# Replacements in a nanobody against a Bacillales peptidoglycan-binding domain

The nanobody covered a patch of short helices and adjoining loops, running out to the C-terminus of its target, a peptidoglycan-binding domain-containing protein from Bacillales. All structures here were computed, and every verdict on binding was derived from them, not measured.

Target sequence: MPVGTIVIVEGPITGHKDLTYHVLVRGSRGTLVQLVQNHLRAAGFYHGTCHGIFDRSTEQAVTQFQKQSNLPVTKQIHETDLLYLGIIE

Starting nanobody: EVQLVESGGGLVQPGGSLRLSCAASGGTFSSNLMGWFRQAPGKEREFVAAINTGSDIKAYADSVKGRFTISADNSKNTAYLQMNSLKPEDTAVYYCAKKRGVPPRDWGQGTLVTVSS

Predicted complex (target, then binder):
Amino acid sequence: MPVGTIVIVEGPITGHKDLTYHVLVRGSRGTLVQLVQNHLRAAGFYHGTCHGIFDRSTEQAVTQFQKQSNLPVTKQIHETDLLYLGIIE
Amino acid sequence: EVQLVESGGGLVQPGGSLRLSCAASGGTFSSNLMGWFRQAPGKEREFVAAINTGSDIKAYADSVKGRFTISADNSKNTAYLQMNSLKPEDTAVYYCAKKRGVPPRDWGQGTLVTVSS
């Protein structure tokens, strides 16, 4: 998917294949964003409410997570990030 | 504590191939996630590829997609990185790490790959 595309994921996450086709960027919303926020918070990078909106605070948490994990610093959530966050296994 | 040992590095010409091994010994895994990272002189360590050894789900850095293949042999507690079509930009010390999340902590000695004419 192109960089900067807004992705909205609604409803429950039911399988990891649904997770690997989404790139989350600033402005993305929905259940997958909320799940990412929860995992970033558990890992100590996110400190806000897990409201499901990929806002500036979420982007900053993603950035810090990527830097400290030696992952590409895209400021976006890609399949590699989902894998290292433990969202897909 | 699991100890990881990298091997298989060497000097190769551009376009050549190498296979790296990451053998795990001692202790138990806390995660099925194994990853390869590399560090060139004067640069930060960067992600190359990862595999979940239980599910066989794989991820690659964009710079190596189509050229590198990660795999695992669970019976030998070993992960492999097949590196084809090597470029001078691939020159680095390659490290494997077993942990998911942040920070990865059990860096080994690494194995040096030099791609040069």

Numbering ran sequentially along each chain, without an antibody numbering scheme. At the start, binder L33, F37, F47 and A50 surrounded the target's helical Y84, and the F47 backbone hydrogen-bonded to that of target N70. Binder CDR2 reached target H16, T80 and E89, while V102 in CDR3 lay against target F45 and F65. Each variant was built on the best design so far and compared with it.

## L to W at position 33, G to A at 101, P to L at 103

This variant was predicted to bind far less strongly than the starting design. Binder L33, in CDR1, had rested on target L83 and Y84, where tryptophan may have been too bulky. No reliable pose emerged to check this, and the starting design stayed.

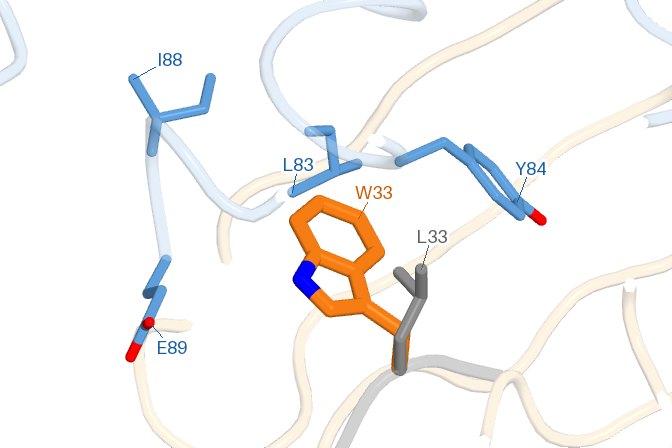
L to W at position 33, overlaid on the earlier pose near target L83, Y84, I88 and E89, with the old side chain gray, the new one orange and target residues blue. Only one of the repeated predictions is pictured each time, with dashes for its possible hydrogen bonds; the text goes by what most predictions agree on, which may be fewer bonds.

## A to Y at position 59, R to Y at 100, V to Y at 102, P to Y at 104

With these replacements, binding was likely to be much poorer. The model could not place the binder confidently. Tyrosine may have crowded target T80, where binder A59 had sat, or target F45 and F65, beside binder V102.

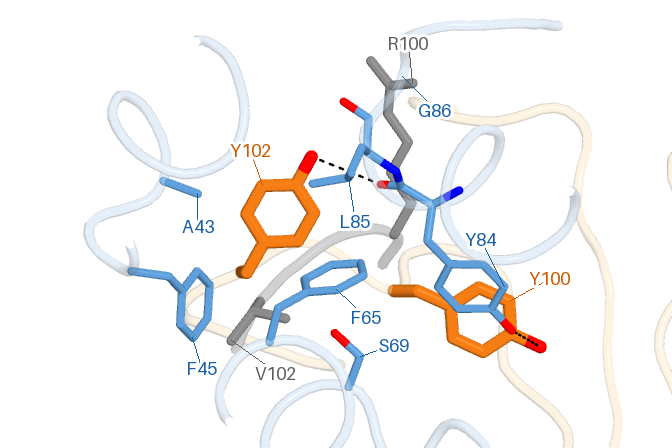
V to Y at position 102 and R to Y at 100, with target F45, F65, Y84 and L85.

## L to V at position 33, M to V at 34, G to S at 101

Set against the starting design, predicted binding was far inferior. Of the three binder residues, only L33 had pressed firmly on the target. With no dependable pose, the cause remained unclear.

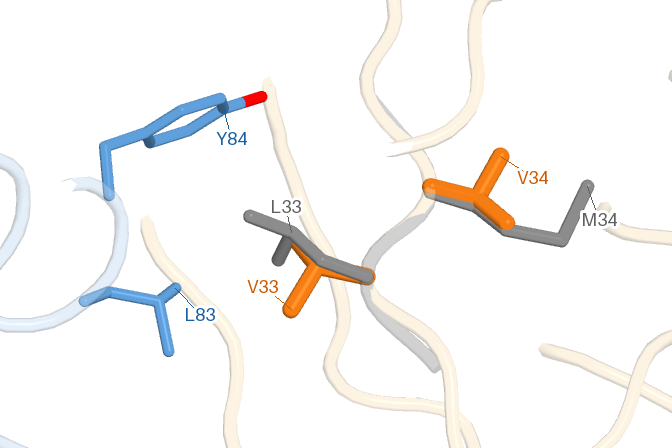
L to V at position 33 and M to V at 34, overlaid on the earlier pose near target L83 and Y84.

## L to V at position 33, G to D at 35, N to F at 52

Predicted affinity fell sharply, and no trustworthy pose was found. Binder G35 had grazed target Y84, so aspartate may have buried a charge beside the ring. Phenylalanine also put a nonpolar ring where binder N52 had met the acidic target E89.

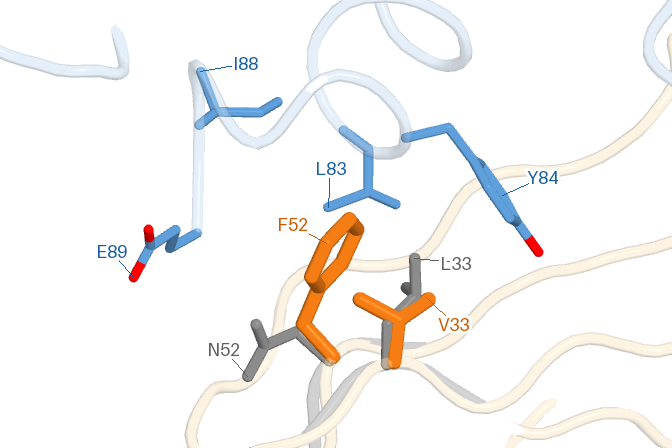
N to F at position 52 and L to V at 33, overlaid on the earlier pose near target L83, Y84, I88 and E89.

## F to N at position 29, S to T at 30, L to V at 33, P to V at 104

This variant was predicted to bind far more strongly and became the best design so far. Binder V33 kept target Y84 but left L83, while positions 29, 30 and 104 made no lasting contact. Elsewhere, binder I57 gained target I88, K99 gained Y84, and V102 gained A43, suggesting a better-seated binder. V33 had also appeared in two failed variants, so it could not take the credit alone.

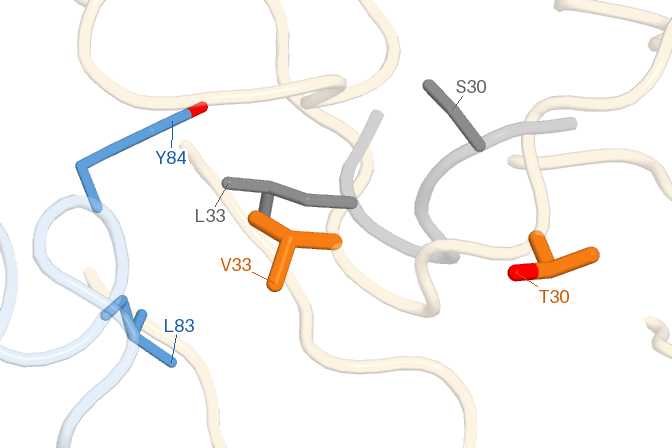
L to V at position 33 and S to T at 30, with target L83 and Y84.

## G to R at position 54, K to R at 99, P to G at 103, R to L at 105

Binding was likely to be comparable, and the replacements were not kept. Binder R99 added hydrogen bonds to the backbone of target Y84 and L85, and the G103 backbone bonded to target Q68. However, binder L105 could not make arginine's bond to target S69, and binder F47 lost its backbone bond to target N70. Gains and losses may have cancelled.

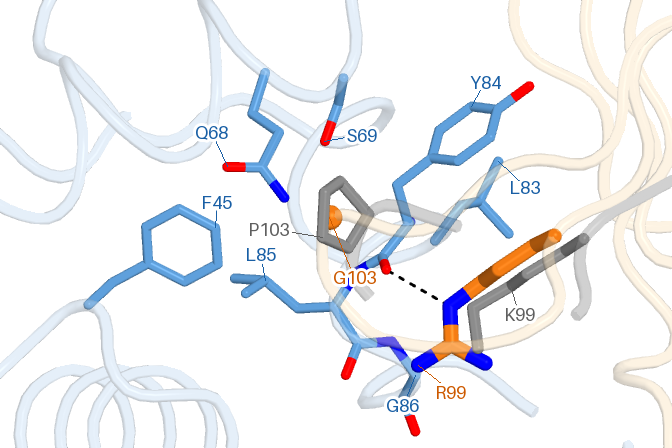
K to R at position 99 and P to G at 103, with target Q68, S69, Y84 and L85.

## V to F at position 33, I to D at 57, P to K at 103, R to F at 105

Against the best design so far, modelled binding was far inferior, with no settled pose. Aspartate put a charge where binder I57 had met the nonpolar target I88, and phenylalanine at 33 may have crowded target Y84. Either could have contributed.

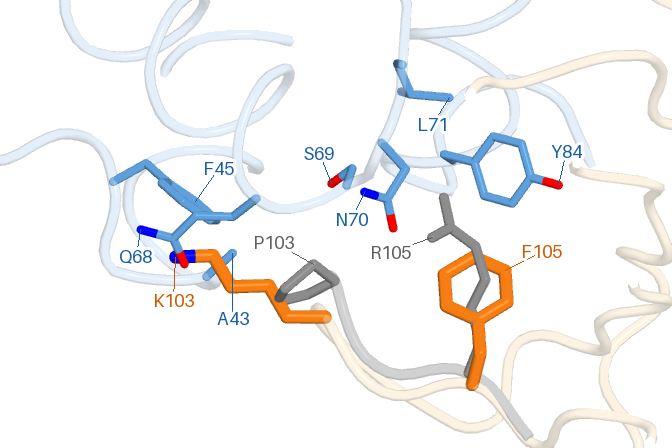
P to K at position 103 and R to F at 105, overlaid on the earlier pose near target F45, Q68, S69 and Y84.

## V to L at position 33, K to Y at 58, K to N at 99, R to M at 105

Expected affinity was greatly reduced. Binder V33, K99 and R105 had all lain against target Y84, so changing them together may have disrupted its enclosure. The pose was too uncertain to confirm this.

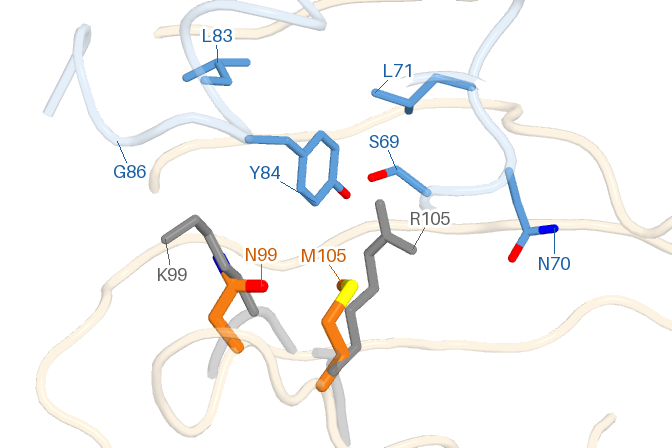
R to M at position 105 and K to N at 99, overlaid on the earlier pose near target S69, N70 and Y84.

## G to S at position 35, A to L at 50, S to T at 55, V to A at 102

This variant was predicted to bind far less strongly and had no reliable pose. Leucine added bulk where binder A50 met target Y84. Alanine removed nonpolar surface where binder V102 had nestled among target A43, F65 and L85.

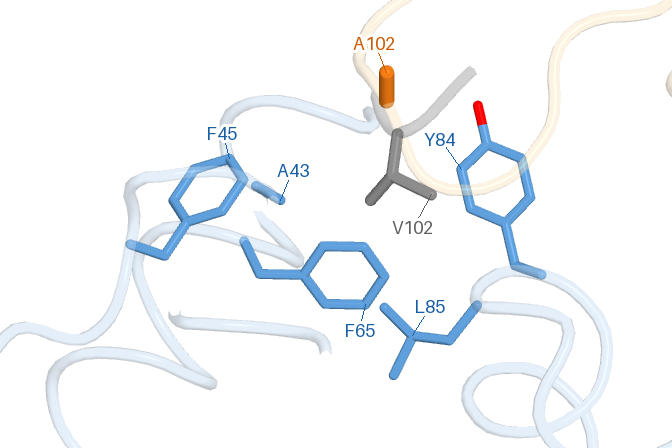
V to A at position 102, with target A43, F45, F65 and L85.

## I to L at position 57, K to L at 58, P to T at 103

Binding was likely to be poorer. Binder L57 still met target I88, but L58 lost a faint contact with target E79. Binder T103 kept target F45 while giving up proline's contacts with Q68 and S69, a plausible cost.

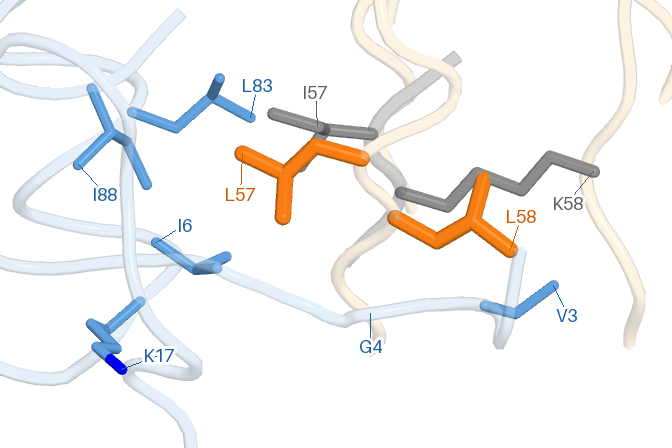
I to L at position 57 and K to L at 58, with target K17, L83 and I88.

## K to T at position 58, P to G at 103, R to F at 105

Predicted binding was superior, and all three replacements were carried forward. The backbone of binder G103 hydrogen-bonded to target Q68, perhaps helped by release from proline's rigid ring. Binder F105 gave up arginine's hydrogen bond but laid an aromatic ring against target S69 and Y84. Framework R45 of the binder gained a bond to target N70, while T58 only brushed target E79. G103 had also appeared in a neutral variant, so the gain belonged to the combination.

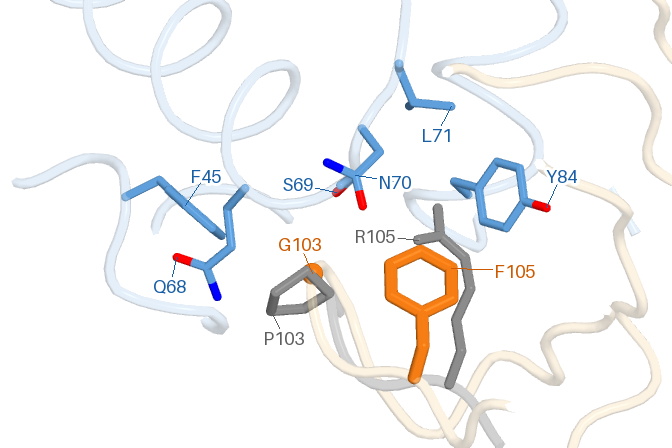
R to F at position 105 and P to G at 103, with target Q68, S69, N70 and Y84.

## A to L at position 50, T to N at 58, V to L at 102

Predicted affinity dropped steeply, and the binder could not be placed with confidence. Leucine may have overfilled the space at binder 50 beside target Y84, or at 102 among target A43, F45, F65 and L85.

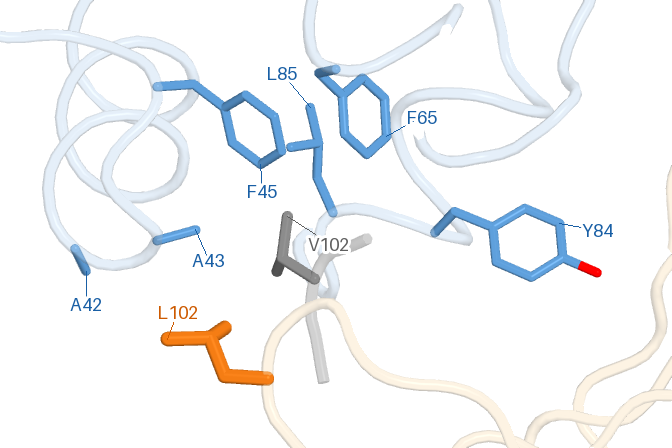
V to L at position 102, overlaid on the earlier pose near target A43, F45, F65 and L85.

## N to R at position 32, D to G at 56, F to Q at 105

This variant was predicted to bind about as strongly and was not kept. Binder positions 32 and 56 stayed clear of the target. Binder Q105 only skimmed target S69 and Y84, and R45 lost its bond to target N70 while still touching it. Neither the ring nor that bond appeared indispensable.

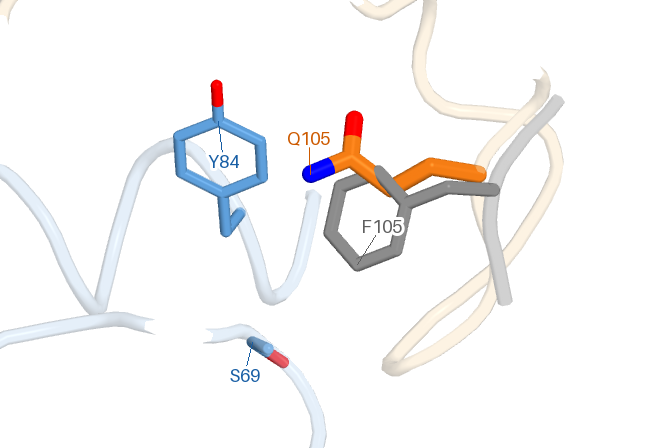
F to Q at position 105, with target S69 and Y84.

## S to D at position 31, M to V at 34, G to R at 101

Binding was likely to be better, and this variant became the best design so far. None of the new residues touched the target steadily, so contacts did not explain the gain. An effect on loop shape was possible.

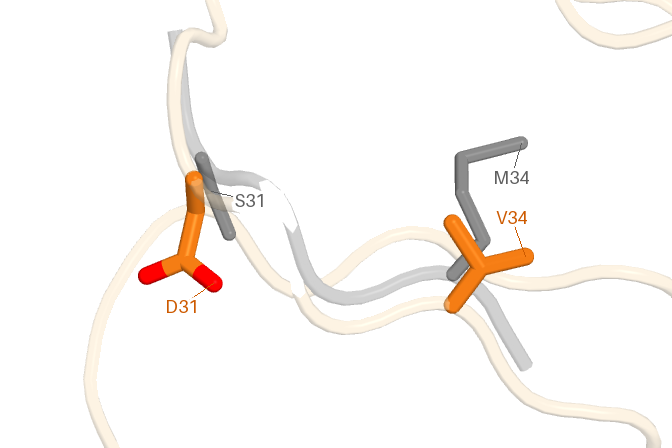
M to V at position 34 and S to D at 31, with no target residue close enough to draw.

## V to M at position 34, K to R at 99, F to L at 105

Modelled binding was inferior to that of the best design so far. Binder R99 bonded to the backbone of target L83 and Y84, but L105 lost target S69. Binder R45 and F47 both lost their hydrogen bonds to target N70, which may have outweighed the new bonds.

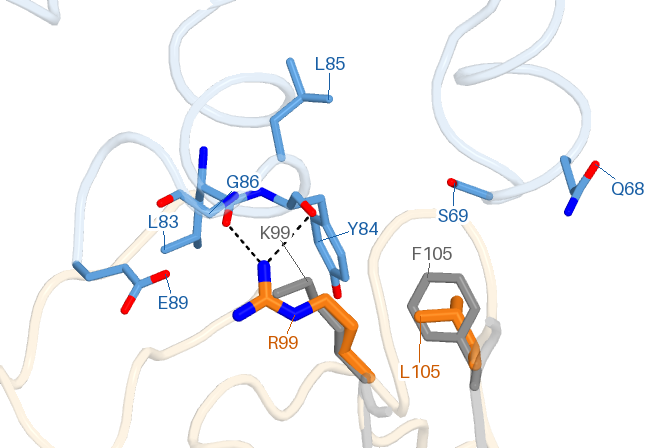
K to R at position 99 and F to L at 105, with target S69, L83 and Y84.

## G to S at position 35, N to L at 52, F to L at 105

Expected affinity was much reduced. Binder S35 hydrogen-bonded to target Y84, and L52 pressed more firmly on target L83, I88 and E89. Yet binder L105 lost target S69, F47 came off Y84, and the bonds to target N70 disappeared. The added bulk may have shifted the framework.

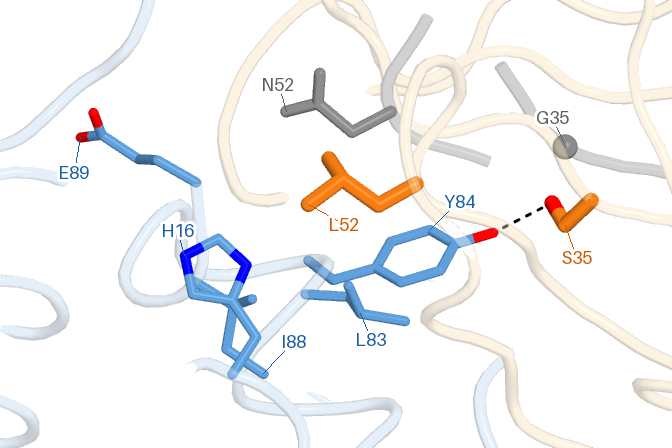
N to L at position 52 and G to S at 35, with target L83, Y84, I88 and E89.

## G to S at position 35, I to T at 57, T to W at 58

This variant was predicted to bind far less strongly. Binder S35 again bonded to target Y84, and W58 reached target H16 and K17. The smaller, polar T57 lost isoleucine's hold on target G15 and I88, and the framework bonds to target N70 were again absent.

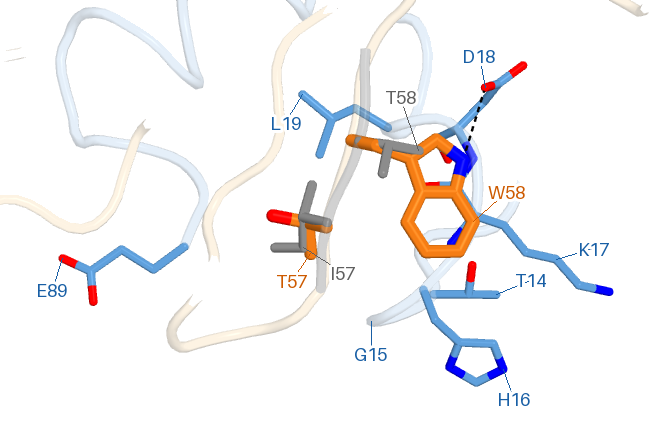
I to T at position 57 and T to W at 58, with target G15, H16, K17 and E89.

## V to L at position 33, G to S at 35, S to N at 55, T to S at 58

Binding was likely to be poorer. Binder L33 touched target L83 and Y84, as valine had, while S35 bonded to Y84 and N55 to the backbone of target E89. As in every confidently placed S35 variant, the framework bonds to target N70 were lost, hinting that serine cost more than it added.

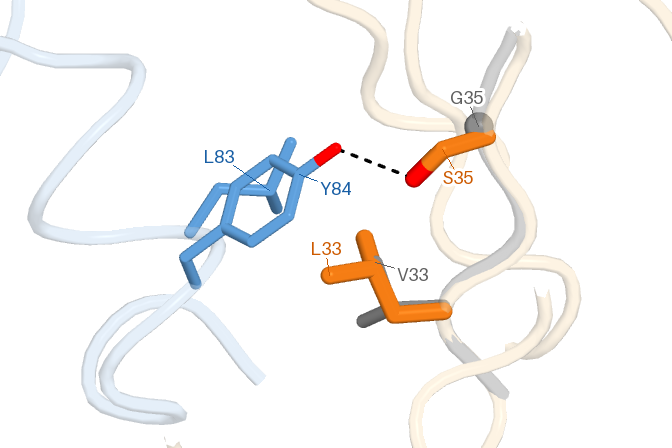
V to L at position 33 and G to S at 35, with target L83 and Y84.

## V to I at position 34, N to D at 52, S to R at 55, A to L at 59

Predicted binding was far inferior, with no credible pose. Binder D52 brought a negative charge near target E89, and leucine may have been too large where binder A59 had met target T80.

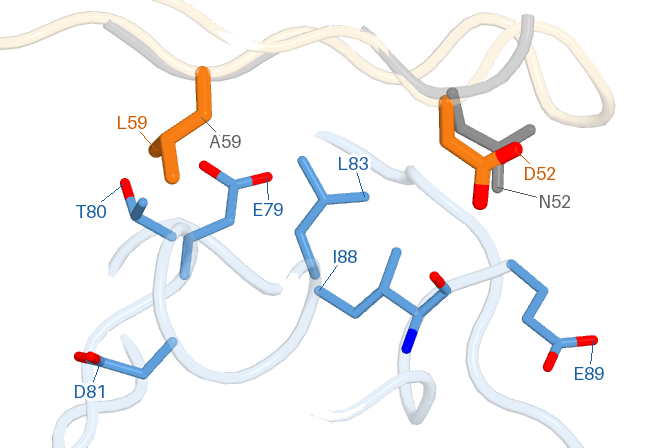
A to L at position 59 and N to D at 52, overlaid on the earlier pose near target T80, L83, I88 and E89.

## What the predictions favored

The best design overall was the variant that introduced D31, V34 and R101, which also carried N29, T30, V33, T58, G103, V104 and F105. It had a confidently modelled interface and was predicted to bind far better than the start.

Final nanobody: EVQLVESGGGLVQPGGSLRLSCAASGGTNTDNVVGWFRQAPGKEREFVAAINTGSDITAYADSVKGRFTISADNSKNTAYLQMNSLKPEDTAVYYCAKKRRVGVFDWGQGTLVTVSS

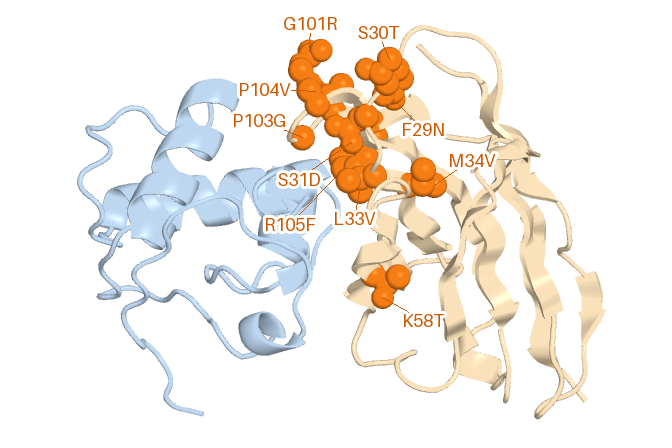
The final complex, with the target pale blue, the binder pale orange and side chains that differ from the start as orange spheres.

Because replacements always came in groups, preferences at single positions remained inferences. The predictions favored enclosing target Y84 with compact binder residues at 33 and 50, glycine at 35, aromatic rings at 47 and 105, and the long chain of K99, although glutamine at 105 was tolerated in one combination. They favored valine at binder 102 for the nonpolar pocket of target A43, F65 and L85, isoleucine at 57 against target G15 and I88, and alanine at 59 against target T80. Hydrogen bonds ran from binder R45 and the F47 backbone to target N70, and from the G103 backbone to target Q68.

The predictions disfavored variants with aromatic bulk at binder 33, larger residues at 35, 50 or 59, or any tested replacement at 52, 55, 57 or 102. New hydrogen bonds did not improve predicted binding when the framework's bonds to target N70 were lost along the way.